Engineer: The site on this target, a group-specific protein from Bacilli, mixes a long hydrophobic surface with scattered acidic side chains. A binder has to cover the nonpolar parts without burying unpaired charges.

The target sequence is MYKELSSGVKISITRSISTSFESYLASIGWDEERFSMEDFIASWQSYFQQNAAWIEKIPSDVLMSTEFHEEMAQKIDEVIAKILNEEPTAKQVETIEALQKGLDTNYTYDCKAEAAYIEQLLKEKQK

The starting minibinder, 71 residues long, is NEIDEEALKKELEYLKKYLSKKEIIKFLDRLIERYGPEGRKRIRRVKKQFIFSYGKEKMIKHLRKIFGEEQ

In silico complex, binder last:
């Protein structure tokens, strides 16, 4: 089951989840009203079918098992929670403060990943 | 003054038994209005985690479609 997978496979799965989640949220502007779990999972599927070798390293009987699906859902929740609770860096805060003062904007951000999105949004507004 | 994020998360798990997703979001939006900047940040984090993790049964169902045969 998931716990029996190699560390390399587990790391690759985690990175596919985090990359896809952050990319999906950026694509919808971190708008909570636009969020769809189905759309996120579809985006993640598209990502790992094109970019990740880990799917090939898991036996098909494991992939199809109910236990694996439940363990994967738990892992996805854990990765999302970790992303949402990671503090912005001091550099991100300083950069965003300067950009917002110059642009007279007042966007909020509550985690490192959201801060990255807001910083990019603000840099695009300067152009 | 300061919100206890873990206590709030536990309260939301209890409220899921009785309230819809929309009702819980309205509760959180009203709660945010009672706090200053730091408390609002903490409540917003809990709200996001609730929204982005809501519907675990749907997630498992979708994973079954991706990785296994349909029921």

Analyst: All structures and binding effects here are computed, with no experimental measurement behind them. The binder mainly uses helices 3 and 4, bringing basic residues to the acids and nonpolar ones to the hydrophobic surface.

Engineer: With the start as our baseline, what does Gln49→Tyr do in binder helix 3?

Analyst: The design ranks better and becomes the baseline. Glutamine lies against target Ala81 and Leu84 and hydrogen-bonds to Asn85. Tyrosine gives up that bond, keeps the nonpolar contacts and forms a hydrogen bond with Asp77. Its broad ring plausibly covers this helical face better.

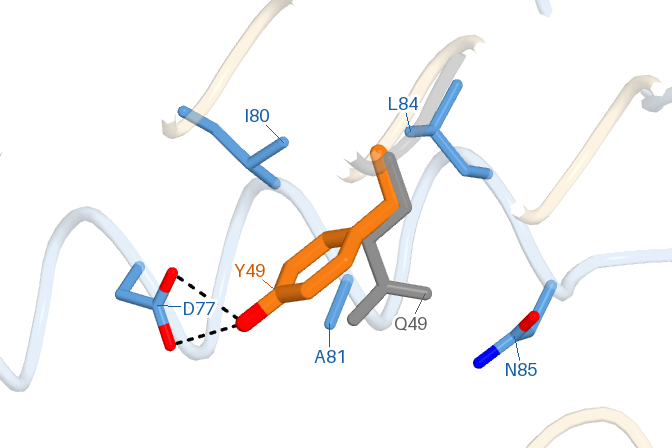
Gln49→Tyr near target Asp77, Ala81, Leu84 and Asn85, with the old side chain gray, the new one orange and target residues blue. Here and below, any dashes link polar atoms that lie close in one sampled model; the text counts only contacts that most of the models share.

Engineer: And Lys56→Arg in helix 4?

Analyst: It ranks about the same, so lysine stays. Arginine retains the contacts with target Ala73 and Gln74, adding a hydrogen bond to the target's Glu70 backbone and a salt bridge to Asp77. Binder Tyr49 loses Asp77, however, so the changes may cancel.

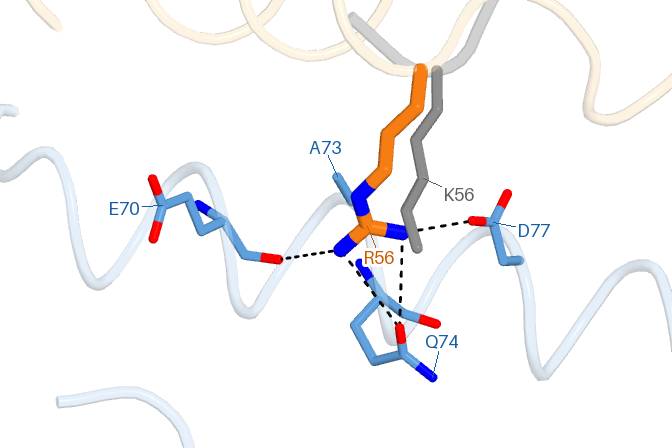
Lys56→Arg beside target Glu70, Ala73, Gln74 and Asp77.

Engineer: What about reversing a charge near the binder's C-terminus with Glu70→Lys?

Analyst: Predicted binding is essentially unchanged, and the baseline stands. Glutamate rests against target Met64 and Ser65, while lysine finds no lasting partner. Those contacts seem dispensable.

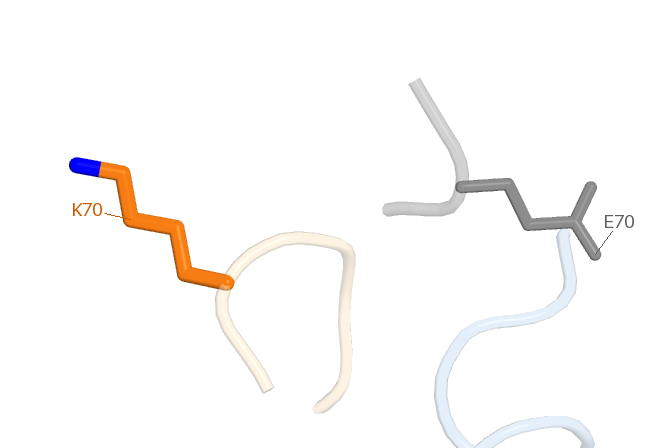
Glu70→Lys, with the old binder overlaid on the new pose and no target residue near enough to draw.

Engineer: How does Phe67→Val in helix 4 fare?

Analyst: It is predicted to bind worse and is dropped. The ring sits among target Trp44, Phe48, Trp54, Ile55, Leu63, Phe68 and His69. Valine reaches only Leu63 and Phe68, probably leaving the pocket underfilled in this setting.

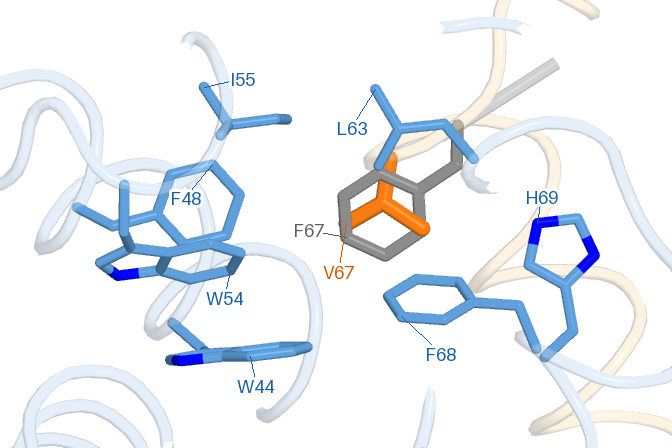
Phe67→Val among target Trp44, Phe48, Trp54, Leu63 and Phe68.

Engineer: Take Glu5→Ser + Arg44→Leu + Glu69→Asp.

Analyst: That design ranks worse. Leucine cannot keep arginine's salt bridge to target Asp110, and binder Lys47 loses its own to Glu32. The replaced glutamates only graze the target, so lost charge pairing is a likely cause, though no substitution is isolated.

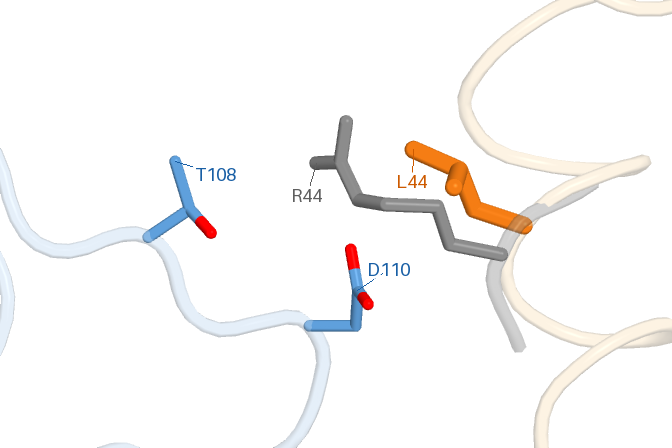
Arg44→Leu near target Thr108 and Asp110.

Engineer: What happens with Lys9→Met + Arg44→Ile + Tyr49→Val?

Analyst: The predicted binding is far worse. The bridge from position 44 to target Asp110 disappears again. Valine still touches target Ala81 and Leu84 but misses Asp77, and methionine loses lysine's faint contacts. Both helix 3 substitutions are suspects.

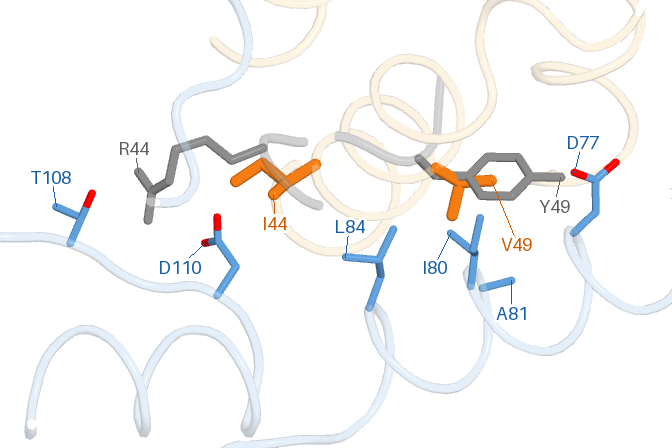
Tyr49→Val and Arg44→Ile with target Asp77, Ala81, Leu84 and Asp110.

Engineer: And Glu6→Met + Phe52→His + Phe67→Leu?

Analyst: This one also ranks far worse. Position 6 is peripheral, but both hydrophobic pockets lose coverage. Histidine at 52 no longer meets target Leu25, Trp30 or Glu32, and leucine at 67 retains only Phe48, Phe68 and His69. Their effects cannot be separated here.

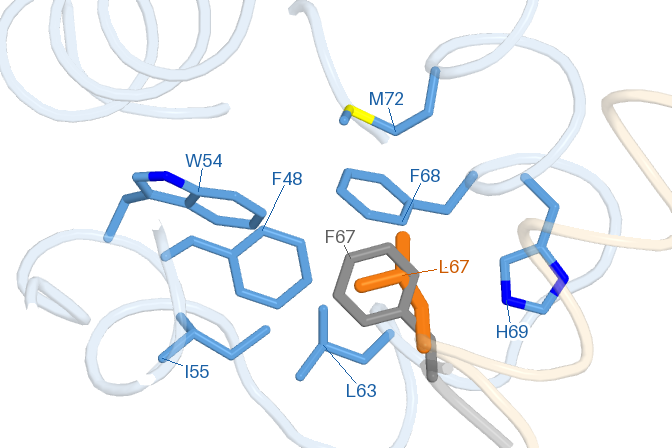
Phe67→Leu among target Phe48, Trp54, Phe68 and His69.

Engineer: Suppose the binder takes a neutral amide, Glu70→Asn?

Analyst: The ranking holds level, and glutamate stays. Like lysine, asparagine lets go of target Met64 and Ser65 at no evident cost, suggesting that charge matters little here.

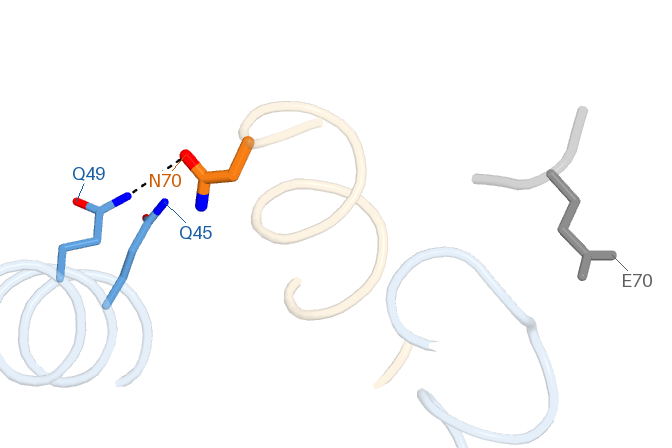
Glu70→Asn near target Gln45 and Gln49, with the old binder overlaid on the new pose.

Engineer: How about Tyr35→Asn + His62→Leu + Ile66→Val?

Analyst: It ranks alongside the baseline and is not kept. Binder loop position 35 stays clear of the target. Leucine adds target Glu38 to histidine's Ile41 contact, while valine keeps Gln45 and trades Ile41 for Phe48. Binder Lys56 loses its hydrogen bond to Gln74, perhaps offsetting any gain.

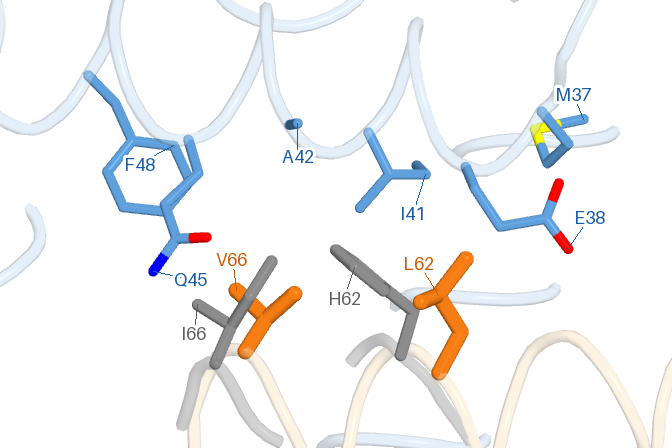
Ile66→Val and His62→Leu near target Glu38, Ile41, Gln45 and Phe48.

Engineer: What comes of His62→Leu + Ile66→Val + Phe67→Val, all in helix 4?

Analyst: The design is predicted to bind better, and all three substitutions enter the baseline. Leu62 extends from target Ile41 to Met37 and Glu38. Val66 preserves isoleucine's contacts with Ile41 and Gln45, and Val67 meets target Trp44, Leu63 and Phe68, much less of the pocket than phenylalanine reaches. Since Val67 alone ranks worse, context matters. The smaller side chains may let the helix settle differently as a group, though the contacts do not establish that.

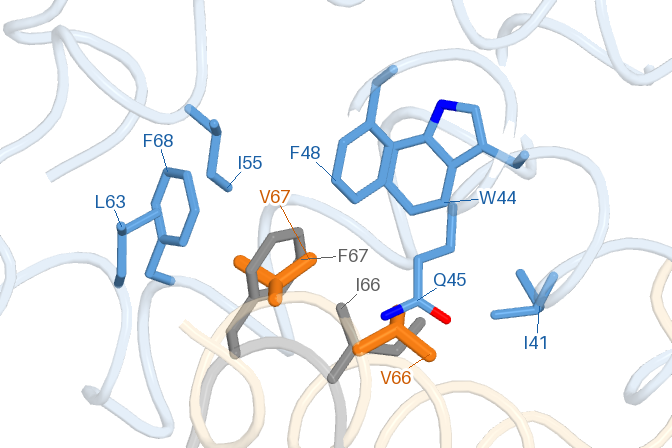
Phe67→Val and Ile66→Val beside target Ile41, Trp44, Gln45, Leu63 and Phe68.

Engineer: From that baseline, what about Lys41→Asn + Tyr49→Lys + Phe52→Ile?

Analyst: It ranks far worse. Asparagine forfeits the salt bridge to target Glu87. Lysine at 49 loses Ala81, tyrosine's remaining partner in this baseline, and merely brushes Leu84 and Asn85. Isoleucine keeps only Phe35 from phenylalanine's pocket. Any of these losses could contribute.

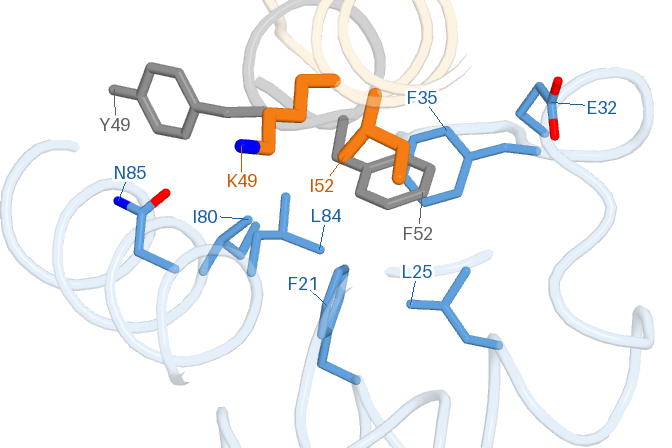
Phe52→Ile and Tyr49→Lys with target Phe21, Leu25, Phe35, Leu84 and Asn85.

Engineer: Consider Lys48→Met + Met59→Tyr + Gly68→Trp.

Analyst: The model predicts worse binding. Lys48 pairs with target Glu32, Asp110 and Glu114, which uncharged methionine cannot do. Tyrosine at 59 leaves target Ala73 and Ile76 for Glu38 and Ile41, and tryptophan leans on Met64. The lost salt bridges are a plausible cause, but so is the shift at 59.

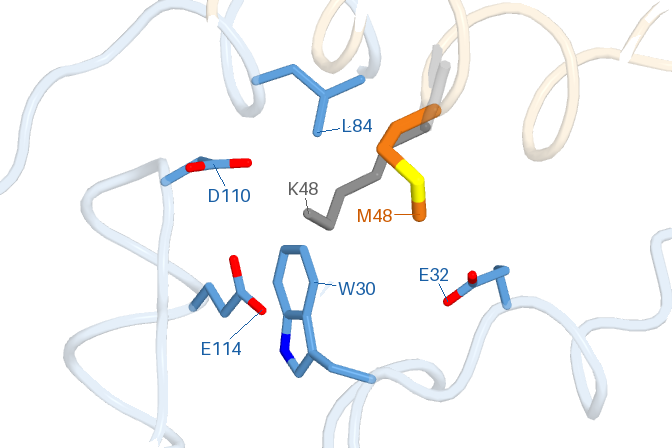
Lys48→Met near target Glu32, Asp110 and Glu114.

Engineer: What does Phe52→His do by itself?

Analyst: It ranks far worse. Histidine keeps target Phe21, Phe35 and Leu84 but loses Leu25, Glu32 and Ile80, and binder Arg45 loses its bridge to Glu87. A smaller, polar ring appears poorly suited to this largely hydrophobic pocket.

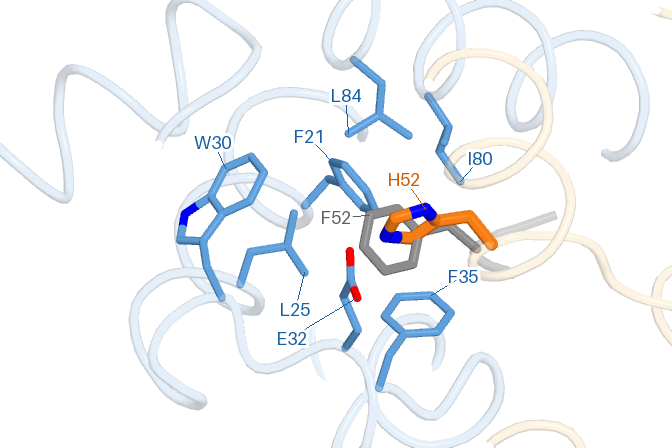
Phe52→His among target Phe21, Leu25, Phe35, Ile80 and Leu84.

Engineer: And Leu62→Phe in helix 4?

Analyst: The result is a worse ranking, so leucine stays. It spans target Met37, Glu38 and Ile41, whereas phenylalanine, like the original histidine, touches only Ile41. A flat ring may fit this surface less well than a branched aliphatic chain.

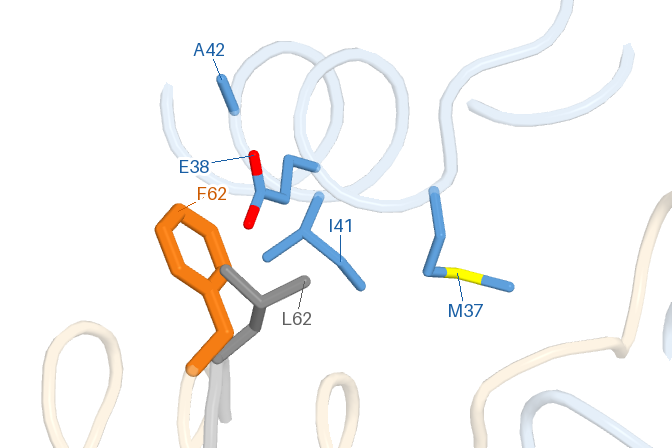
Leu62→Phe beside target Met37, Glu38 and Ile41.

Engineer: How does Lys47→Arg + Phe52→Tyr + Glu70→Asp compare?

Analyst: It is predicted to bind far worse. Arginine preserves the bridge to target Glu32, and aspartate keeps the hydrogen bond that glutamate now makes to target Gln45. Tyrosine loses target Phe21, Glu32 and Ile80. Its hydroxyl may be hard to accommodate, although that substitution is not isolated.

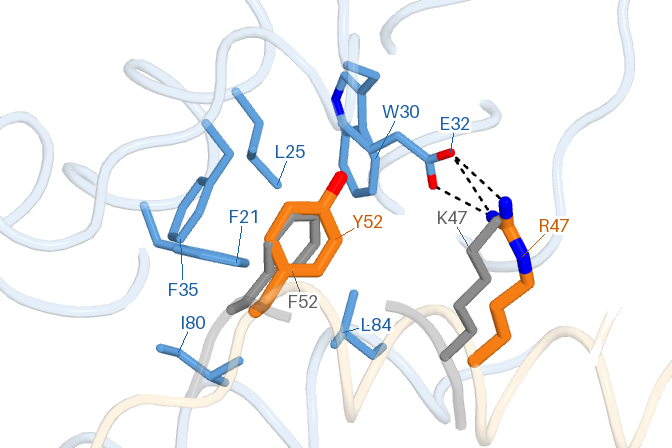
Phe52→Tyr and Lys47→Arg with target Phe21, Leu25, Glu32, Phe35 and Ile80.

Engineer: What about Gln71→Asn at the binder's tip?

Analyst: There is no real change in rank, and glutamine remains. Both amides touch target Ile55, so the extra length seems unimportant.

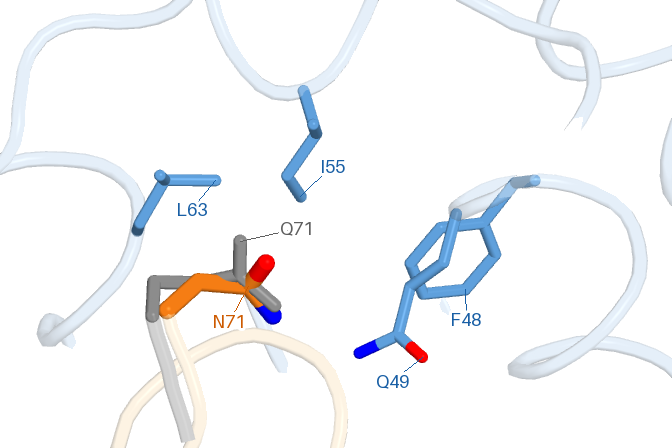
Gln71→Asn near target Phe48, Ile55 and Leu63.

Engineer: And Tyr49→Thr in helix 3?

Analyst: That design ranks far worse. Threonine loses target Ala81 and only skims Leu84, while binder Lys41 and Arg45 lose some contact with Asp110. The baseline's tyrosine no longer bonds to Asp77, so its value more likely lies in its bulk and in steadying helix 3.

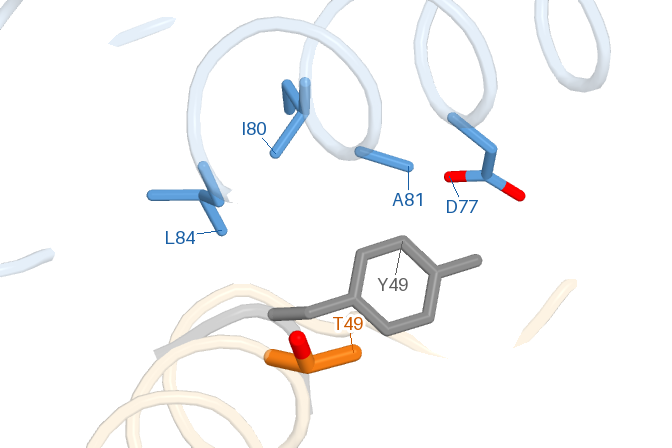
Tyr49→Thr beside target Asp77, Ala81 and Leu84.

Engineer: Which design is best overall?

Analyst: The one carrying Gln49→Tyr + His62→Leu + Ile66→Val + Phe67→Val. It ranks far better than the start, with a confidently predicted interface.

Its sequence is NEIDEEALKKELEYLKKYLSKKEIIKFLDRLIERYGPEGRKRIRRVKKYFIFSYGKEKMIKLLRKVVGEEQ

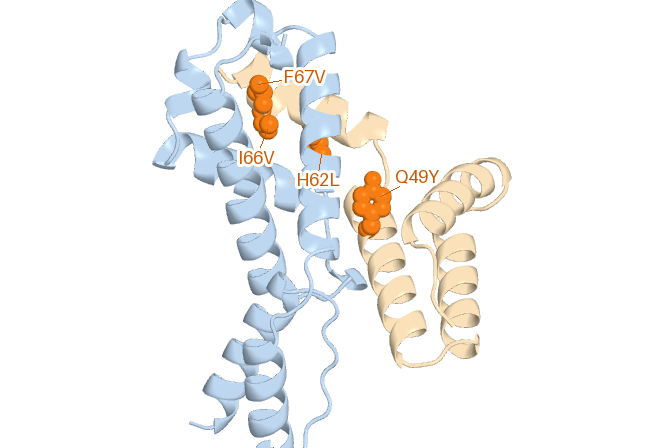
The final complex, with the target pale blue, the binder pale orange and side chains that differ from the start as orange spheres.

Engineer: So what does this target want from a binder?

Analyst: On helix 3, the predictions favor phenylalanine at 52, in the pocket of target Phe21, Leu25, Phe35, Ile80 and Leu84, and tyrosine at 49, over Ala81. Basic residues at binder 41, 44, 45, 47 and 48 pair with target Glu32, Glu87, Asp110 and Glu114, though the evidence for keeping those charges comes from combined substitutions.

On helix 4, they favor leucine at 62 together with valines at 66 and 67, alongside binder Met59 and Leu63, covering the surface around target Met37, Ile41, Trp44 and Ile76. Binder positions 56, 70 and 71 tolerate the polar replacements tried. The predictions argue against replacing Phe52, even with another ring, putting a small residue at 49, placing phenylalanine at 62, or shrinking 67 to valine without the accompanying changes.